# A minibinder against an archaeal dephospho-CoA kinase

The target is an archaeal dephospho-CoA kinase, the enzyme that completes the synthesis of coenzyme A. Its site is built mostly from helices, with a short stretch of strand and loop alongside.

Target sequence: MIITVTGKAGNGKSTVSKILKANLMNANVIRPDIIGIRLLSEPDLRKKLARAFGRQIIVKGKISRRRLANAAFKSKNSLSKLNSISHPAMIQRILNRARRNKISIIDAALFKELKLDRISDVVVLVKAKDEAVRKRLSKSFFRRRKFQSEPKRPDFIIHNNSSLSALNKDVKSVAIAIRKMQGMKQIKLA

The binder has 66 residues in four helices and starts as: MLEEELDEAMEAYEKGDPNAIKMLLDVFSKFIDNPEDFADFLESLDDQAFFQLMQLAEQVYEEDEE

Computed backbone of the complex, before any changes:
Amino acid sequence: MIITVTGKAGNGKSTVSKILKANLMNANVIRPDIIGIRLLSEPDLRKKLARAFGRQIIVKGKISRRRLANAAFKSKNSLSKLNSISHPAMIQRILNRARRNKISIIDAALFKELKLDRISDVVVLVKAKDEAVRKRLSKSFFRRRKFQSEPKRPDFIIHNNSSLSALNKDVKSVAIAIRKMQGMKQIKLA
Amino acid sequence: MLEEELDEAMEAYEKGDPNAIKMLLDVFSKFIDNPEDFADFLESLDDQAFFQLMQLAEQVYEEDEE
């Protein structure tokens, strides 16, 4: 079972993910932002990108981000080609981590960008009022959070606008509901 | 400089400014024309941030075609 916890930067996704993990048996948290930090270091991805954009993007055995970007920005088709190669590589890393546990919690701001709707069994949207988030984030990061897409039809919405105790209670209720869904899925398997 | 121009263009896009697509295209063209001027910025990104920029660029080009 894959649970995606999503929401804009500063809404409290990591806190919700931690509470969910504590209330679900045999669960792990997967953070695409950590997994993605060194995605270009993957040998298979480097080979695919070099095949697609030419060996000149490789400098001293590593992807030159500058050269790769210059090749990709030439057209929409070049950008689409880059993204069609890189997105499956990220998803494969997420899925490889998810095989280790019965429940995997994906803590991700980039729901649409990573196409997490395609792999998520449960989507939890964490919302917070802009005033509360503004106190948590710098002005520059607050401006950028608008471009972080939200799912249109989450299975659960958690409002993180009050105390940690209130948040904990709400997340525990979501964990109970998820356990019921997990039991129903196992009964349906042939 | 590029970060400031990108931040300004992204803010315009957020506001629905009709010039925002052109501003973003101008930023991307400056990168294409003068890649060494932006090498430090691009190397400062982690790989996820880099791919997020690539996805934004694809979206901007798609909207410009419409």

All structures and binding effects described here come from computation, and none has been measured at the bench. Each trial makes one or more substitutions in the running best, initially the starting design, and is judged against it.

## Helix 4 and its surroundings

Trial 1 is D47->M/F50->Y/Q55->S, all in binder helix 4. D47 lies along target residues I37 to L40, hydrogen-bonding to their backbone, and forms a salt bridge with target R65. F50 rests against target R65, L68 and A69, while Q55 bonds to the backbone of target E113. With these substitutions the complex is predicted to form more readily, and the variant becomes the running best.

M47 now lies across target G36, I37, L40 and R65, Y50 hydrogen-bonds to the backbone of target R65 and A69, and S55 only grazes the target. Methionine plausibly suits that largely nonpolar patch, and tyrosine adds a hydroxyl while keeping the ring, but this trial cannot divide the credit.

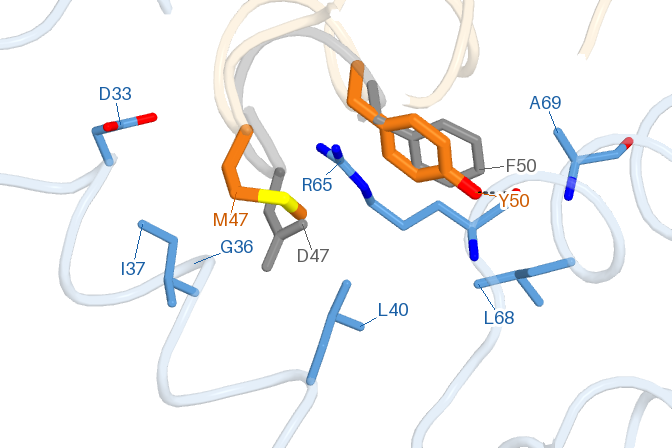
D47->M and F50->Y near target I37, L40, R65 and A69, with the old binder laid onto the new pose, old side chains gray, new ones orange and target residues blue. Only one of the repeated predictions is pictured each time, with dashes for its possible hydrogen bonds; the discussion ignores those that don't recur across predictions.

Trial 2 is E14->A/Y50->L/Y61->F. E14, in helix 1, brushes target K8 and K146, and Y50 bonds to the backbone of target R65 and A69. Y61, in helix 4, bonds to the backbone of target F73 and leans on S75, K76 and L79. Afterwards the binder is predicted to hold on far more loosely than the running best does, and it has no reliable placement. Losing both tyrosine hydroxyls is a plausible cause, though no substitution is isolated.

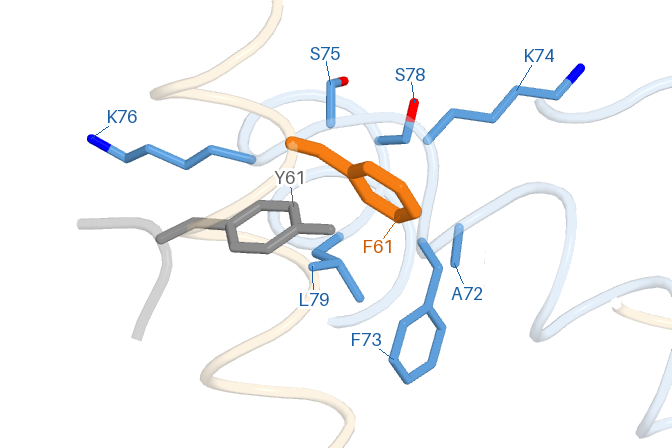
Y61->F near target F73, S75, K76 and L79, with the variant laid onto the earlier design's pose.

Trial 3, M54->A, changes a helix 4 side chain that sits among target A69, F73 and L82. The variant is computed to be strongly affinity-lowering, with no well-defined complex. Alanine probably leaves a gap in this hydrophobic patch.

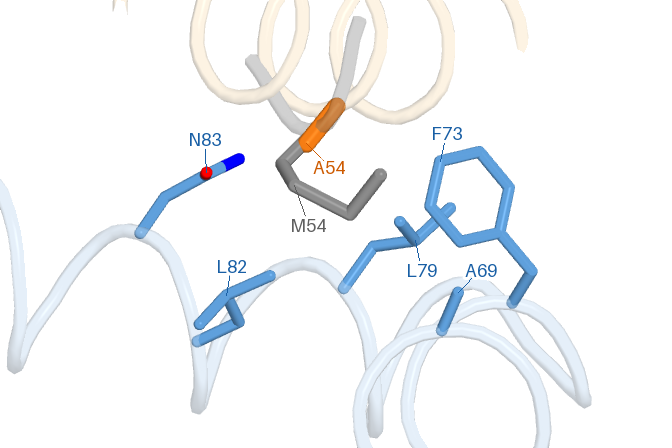
M54->A among target A69, F73, L79, L82 and N83.

Trial 4 is M47->V, where the methionine covers target G36, I37, L40 and R65 and its backbone bonds to target D33. This sequence is predicted to bind more loosely. V47 still meets target G36, I37 and L40 but loses R65 and the bond to D33. A short, branched side chain seems unable to span the patch, and valine is also less comfortable in a helix.

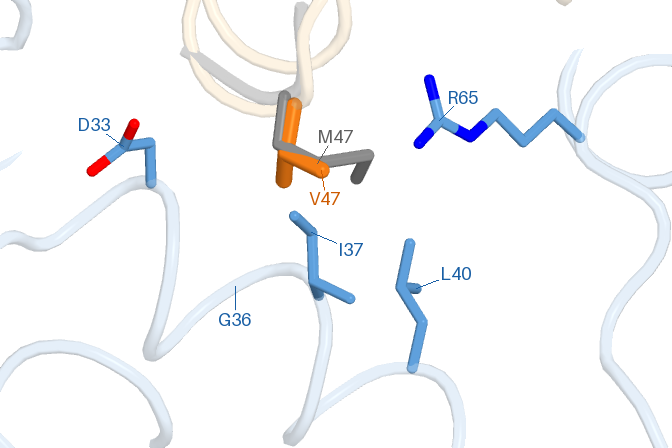
M47->V with target D33, G36, I37, L40 and R65.

Trial 5, E58->K, reverses a charge in helix 4. The glutamate lies against target L79 and S80 and hydrogen-bonds to S80 and N83. With lysine there, the complex is expected to form far less readily, and no dependable structure emerges. A carboxylate accepts hydrogen bonds whereas lysine's ammonium group only donates them, which may be the trouble.

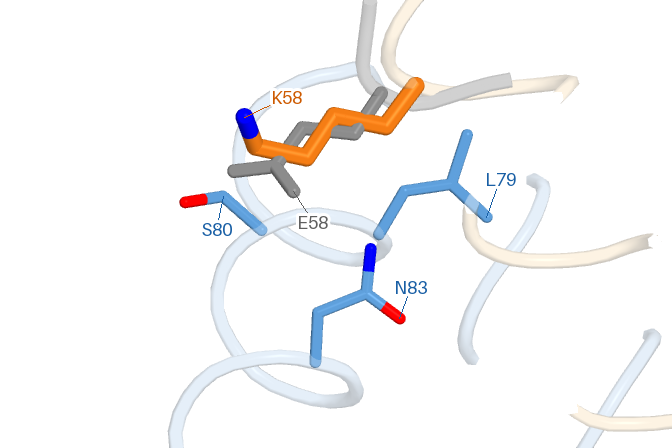
E58->K beside target L79, S80 and N83.

Trial 6, Q48->N, shortens an amide early in helix 4. The glutamine touches target D33 and A108 to L110, bonding to the backbone of A109 and L110. The modelled binder holds on about as tightly as the running best, which stays in place. N48 still touches target D33, A109 and L110 but makes none of the old hydrogen bonds, suggesting that they bring little net benefit here.

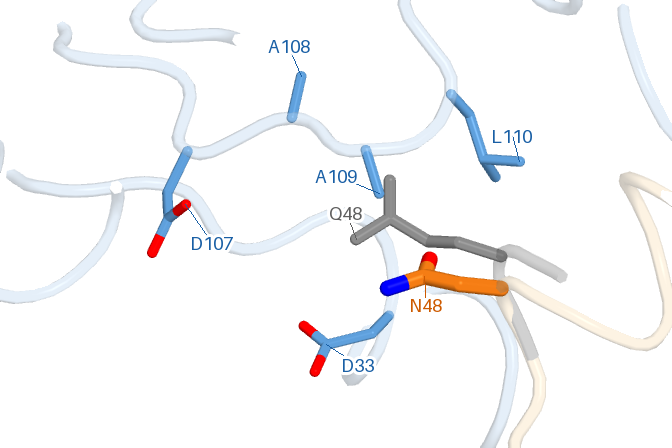
Q48->N with target D33 and D107 to L110.

## Across the helical bundle

Trial 7 is E4->D/F28->M/L45->M. E4, in helix 1, has no consistent partner, and F28, in helix 2, meets target F73. L45, in the loop before helix 4, rests on target R144 and bonds through its backbone to target R65. The combination is predicted to be strongly affinity-lowering, leaving the binder's position uncertain. Losing the aromatic ring beside target F73 could contribute, but so could the other changes.

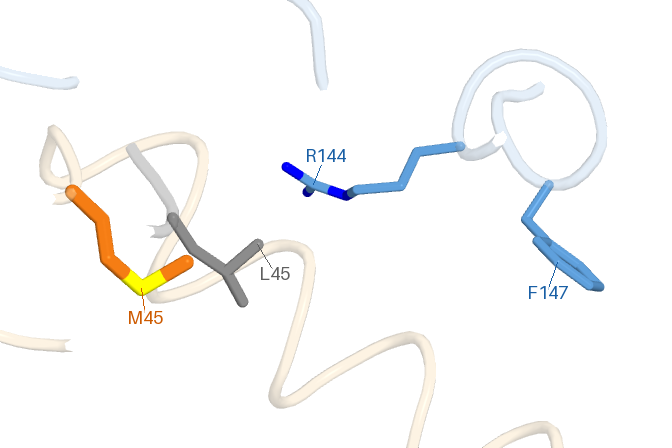
L45->M near target R144 and F147.

Trial 8 is F51->Y/Q52->W/A57->S, all in helix 4. F51 contacts target S86, M90 and L110. Q52 touches target L110 and E113 and hydrogen-bonds to Q148 and the backbone of A109, while A57 sits against target F73 and L79. The sequence is computed to bind far more loosely, without a trustworthy arrangement. New hydroxyls in nonpolar contacts, or the bulk of tryptophan, could be responsible.

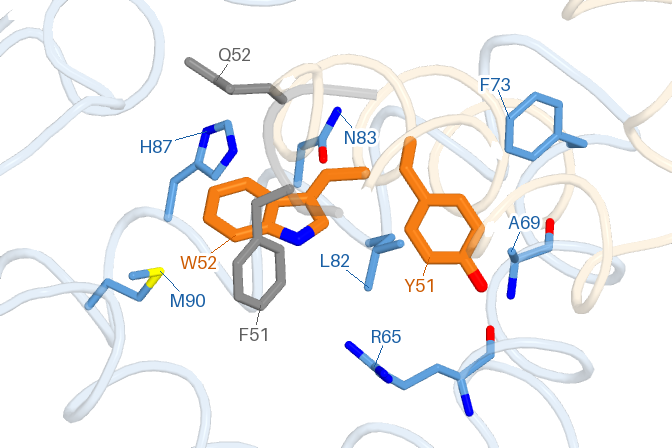
Q52->W and F51->Y with target F73, L82, N83, H87 and M90, the variant laid onto the earlier design's pose.

Trial 9, A39->L, enlarges a helix 3 residue that just reaches target R66. With this substitution the complex is predicted to form less readily. L39 makes fuller contact with target R66, so the contacts alone do not explain the loss.

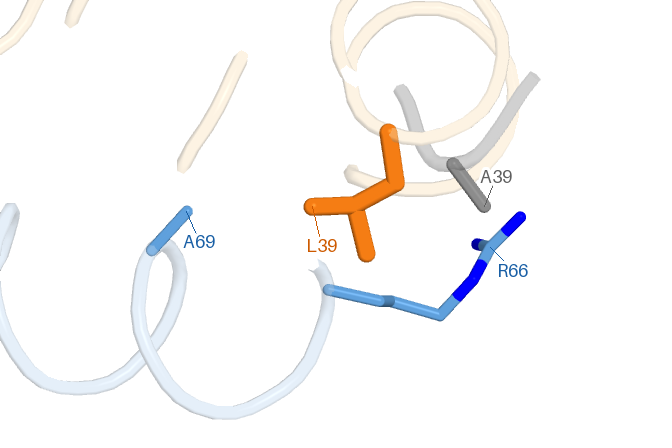
A39->L beside target R66 and A69.

Trial 10 is F31->M/M47->D/M54->F. F31, in helix 2, touches target F73, M47 covers target G36, I37, L40 and R65, and M54 meets target A69, F73 and L82. The binder is then expected to hold on more loosely than the running best does.

M31 has no lasting contact, and D47 regains the salt bridge to target R65 but gives up G36 and L40. F54 keeps the methionine's partners and adds target A72 and L79, while binder E3 and D46 gain salt bridges to target R143 and R144, respectively. The lost nonpolar contacts may outweigh these gains, or the rigid ring may fit less well than methionine.

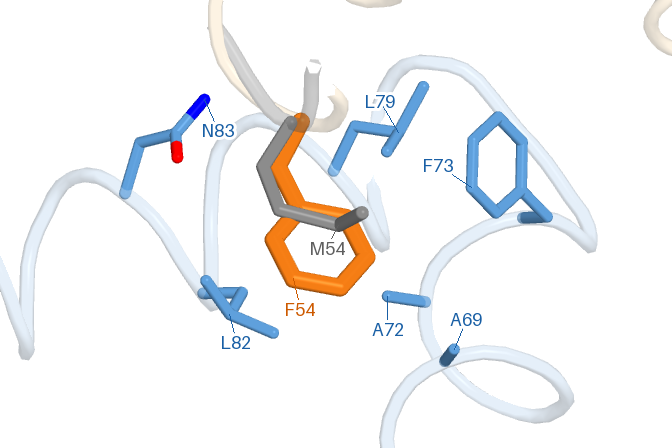
M54->F among target A69, A72, F73, L79 and L82.

## Polar positions along helix 4

Trial 11, E58->R, replaces the glutamate that hydrogen-bonds to target S80 and N83. The variant is computed to be strongly affinity-lowering and cannot be placed with confidence. Arginine, like lysine, is a long, positive hydrogen-bond donor, so both results suggest that this spot prefers an acceptor or a negative charge.

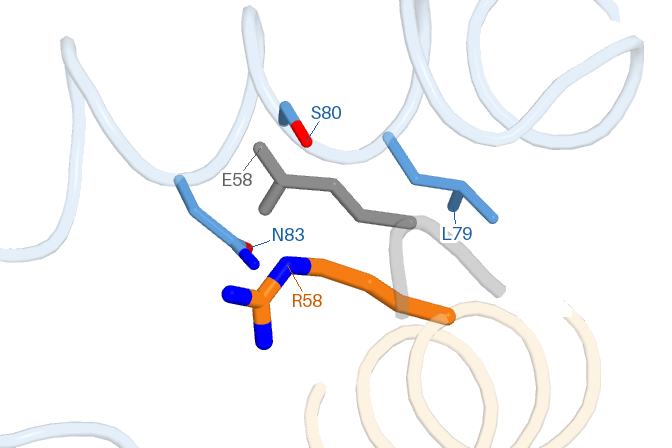
E58->R beside target L79, S80 and N83.

Trial 12 is Q52->K, at the glutamine that touches target L110 and E113 and bonds to A109 and Q148. This sequence is predicted to bind with essentially unchanged tightness and is not carried forward. K52 forms a salt bridge with target E113 and bonds to the backbone of F147, while binder F51 loses touch with target L110. One set of polar contacts appears to compensate for the other.

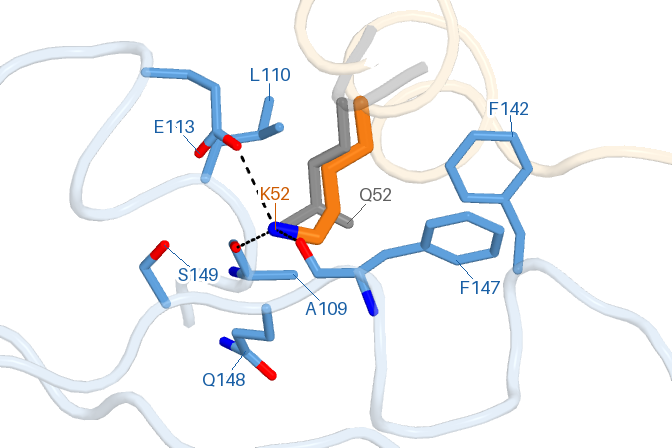
Q52->K with target A109, L110, E113, F147 and Q148.

Trial 13 is M47->Y/Q52->S/E58->K. M47 occupies the patch around target I37, Q52 bonds to target A109 and Q148, and E58 bonds to target S80 and N83. The resulting complex is expected to form far less readily, and its geometry is unresolved. E58->K already has a large predicted cost alone, so we learn little about the other two substitutions.

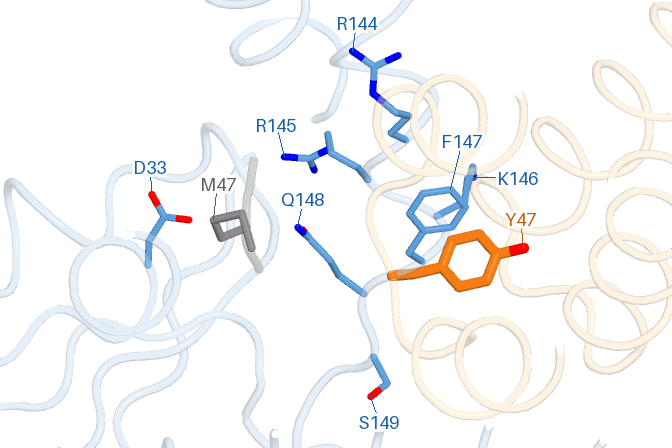
M47->Y with target D33 and R144 to S149, the variant laid onto the earlier design's pose.

## Around target F73 and K76

Trial 14, F28->N, puts a small amide in place of the helix 2 ring that meets target F73. The modelled binder holds on far more loosely than the running best does, with no settled position. Since methionine here also belongs to a variant predicted to be much weaker, contact between the two aromatic rings is probably important.

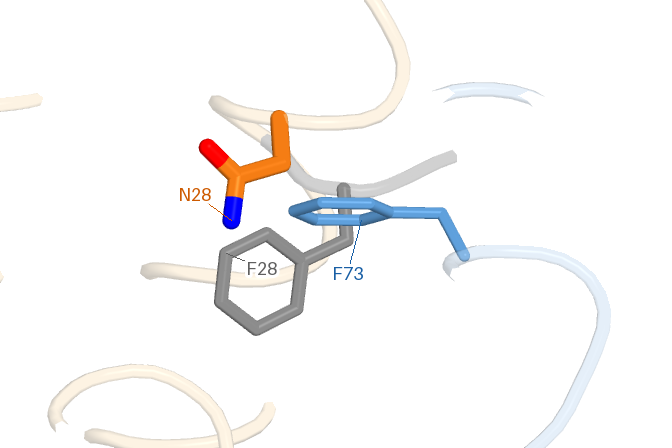
F28->N with target F73, the variant laid onto the earlier design's pose.

Trial 15, E65->D, shortens an acid at the end of helix 4 that skims target K76. The variant is predicted to be roughly affinity-preserving, and the running best stands. D65 touches target K76 just as lightly, so this peripheral position seems to tolerate either acid. Elsewhere, binder L53 gains contact with target F147, and binder Q52 loses its bond to target Q148.

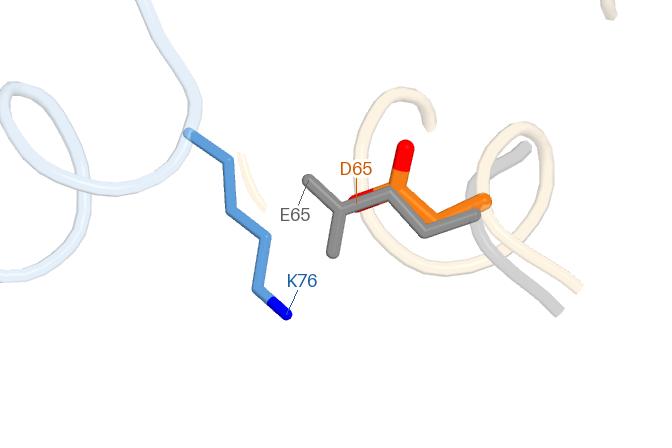
E65->D beside target K76.

## The junction of helices 3 and 4

Trial 16 is E43->D, at a helix 3 residue whose backbone hydrogen-bonds to target R65. This sequence is predicted to bind more tightly and becomes the running best. Yet D43 only grazes target R65, and binder E36 loses its salt bridge to target R66. The contacts do not account for the gain.

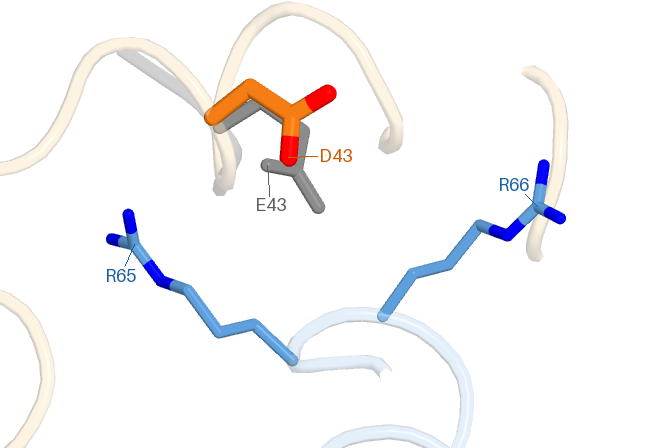
E43->D near target R65 and R66.

Trial 17, Q48->E, swaps an amide for an acid of similar shape. The glutamine now touches target P32, D33, A109 and L110, bonding to the backbone of the latter pair and, through its own backbone, to D33. With glutamate the complex is predicted to form more readily, and the substitution is kept.

E48 retains the bonds to target A109 and L110 and adds contact with A108, though the bond to D33 disappears. A carboxylate may accept hydrogen bonds from backbone NH groups more strongly than an amide does. That would fit both this gain and the small effect of losing the neutral bonds with asparagine.

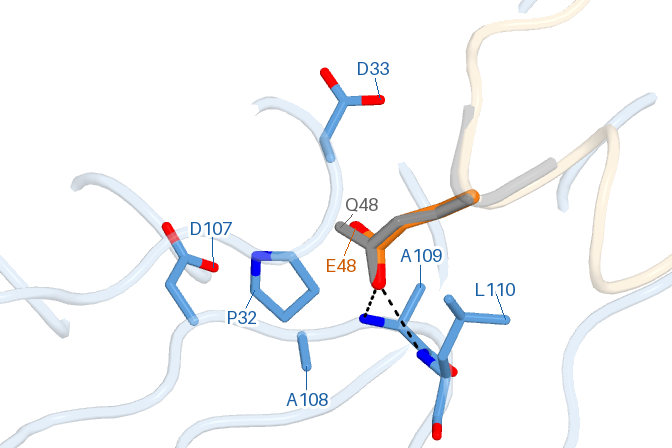
Q48->E with target P32, D33 and D107 to L110.

## The whole interface

The overall best design carries E43->D/D47->M/Q48->E/F50->Y/Q55->S. It is predicted to bind far more tightly than the starting design, through a confidently modelled interface.

Final sequence: MLEEELDEAMEAYEKGDPNAIKMLLDVFSKFIDNPEDFADFLDSLDMEAYFQLMSLAEQVYEEDEE

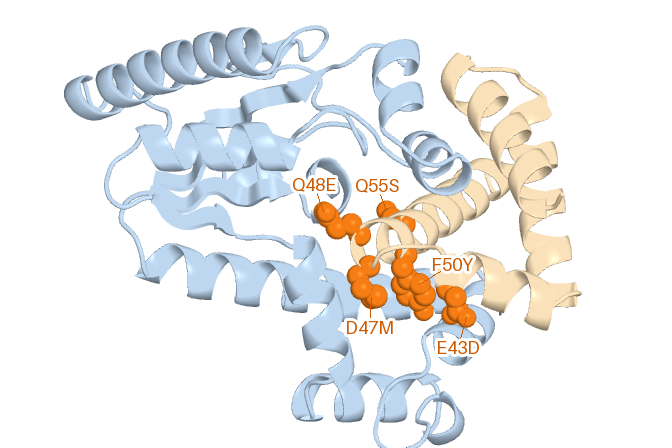
The whole final complex, with the target pale blue, the binder pale orange and side chains that differ from the start as orange spheres.

The predictions favor a binder that lays helix 4 along the site and surrounds target F73 with nonpolar side chains. Single substitutions support an aromatic ring at binder position 28 and a sizeable hydrophobic residue, such as methionine, at 54. They also favor methionine at 47, reaching from target I37 and L40 to R65.

The favored polar anchors are glutamates at binder position 58, facing target S80 and N83, and at 48, facing the backbone of target A109 and L110. Binder Y50 and Y61 also bond to target backbone, though their support comes only from combined substitutions. Aspartate is preferred to glutamate at binder position 43 for no evident reason, while 52 tolerates lysine and 65 takes either acid.

On the binder, the predictions argue against a positive charge at 58, a small polar residue at 28, alanine at 54, valine at 47 and the added bulk of leucine at 39.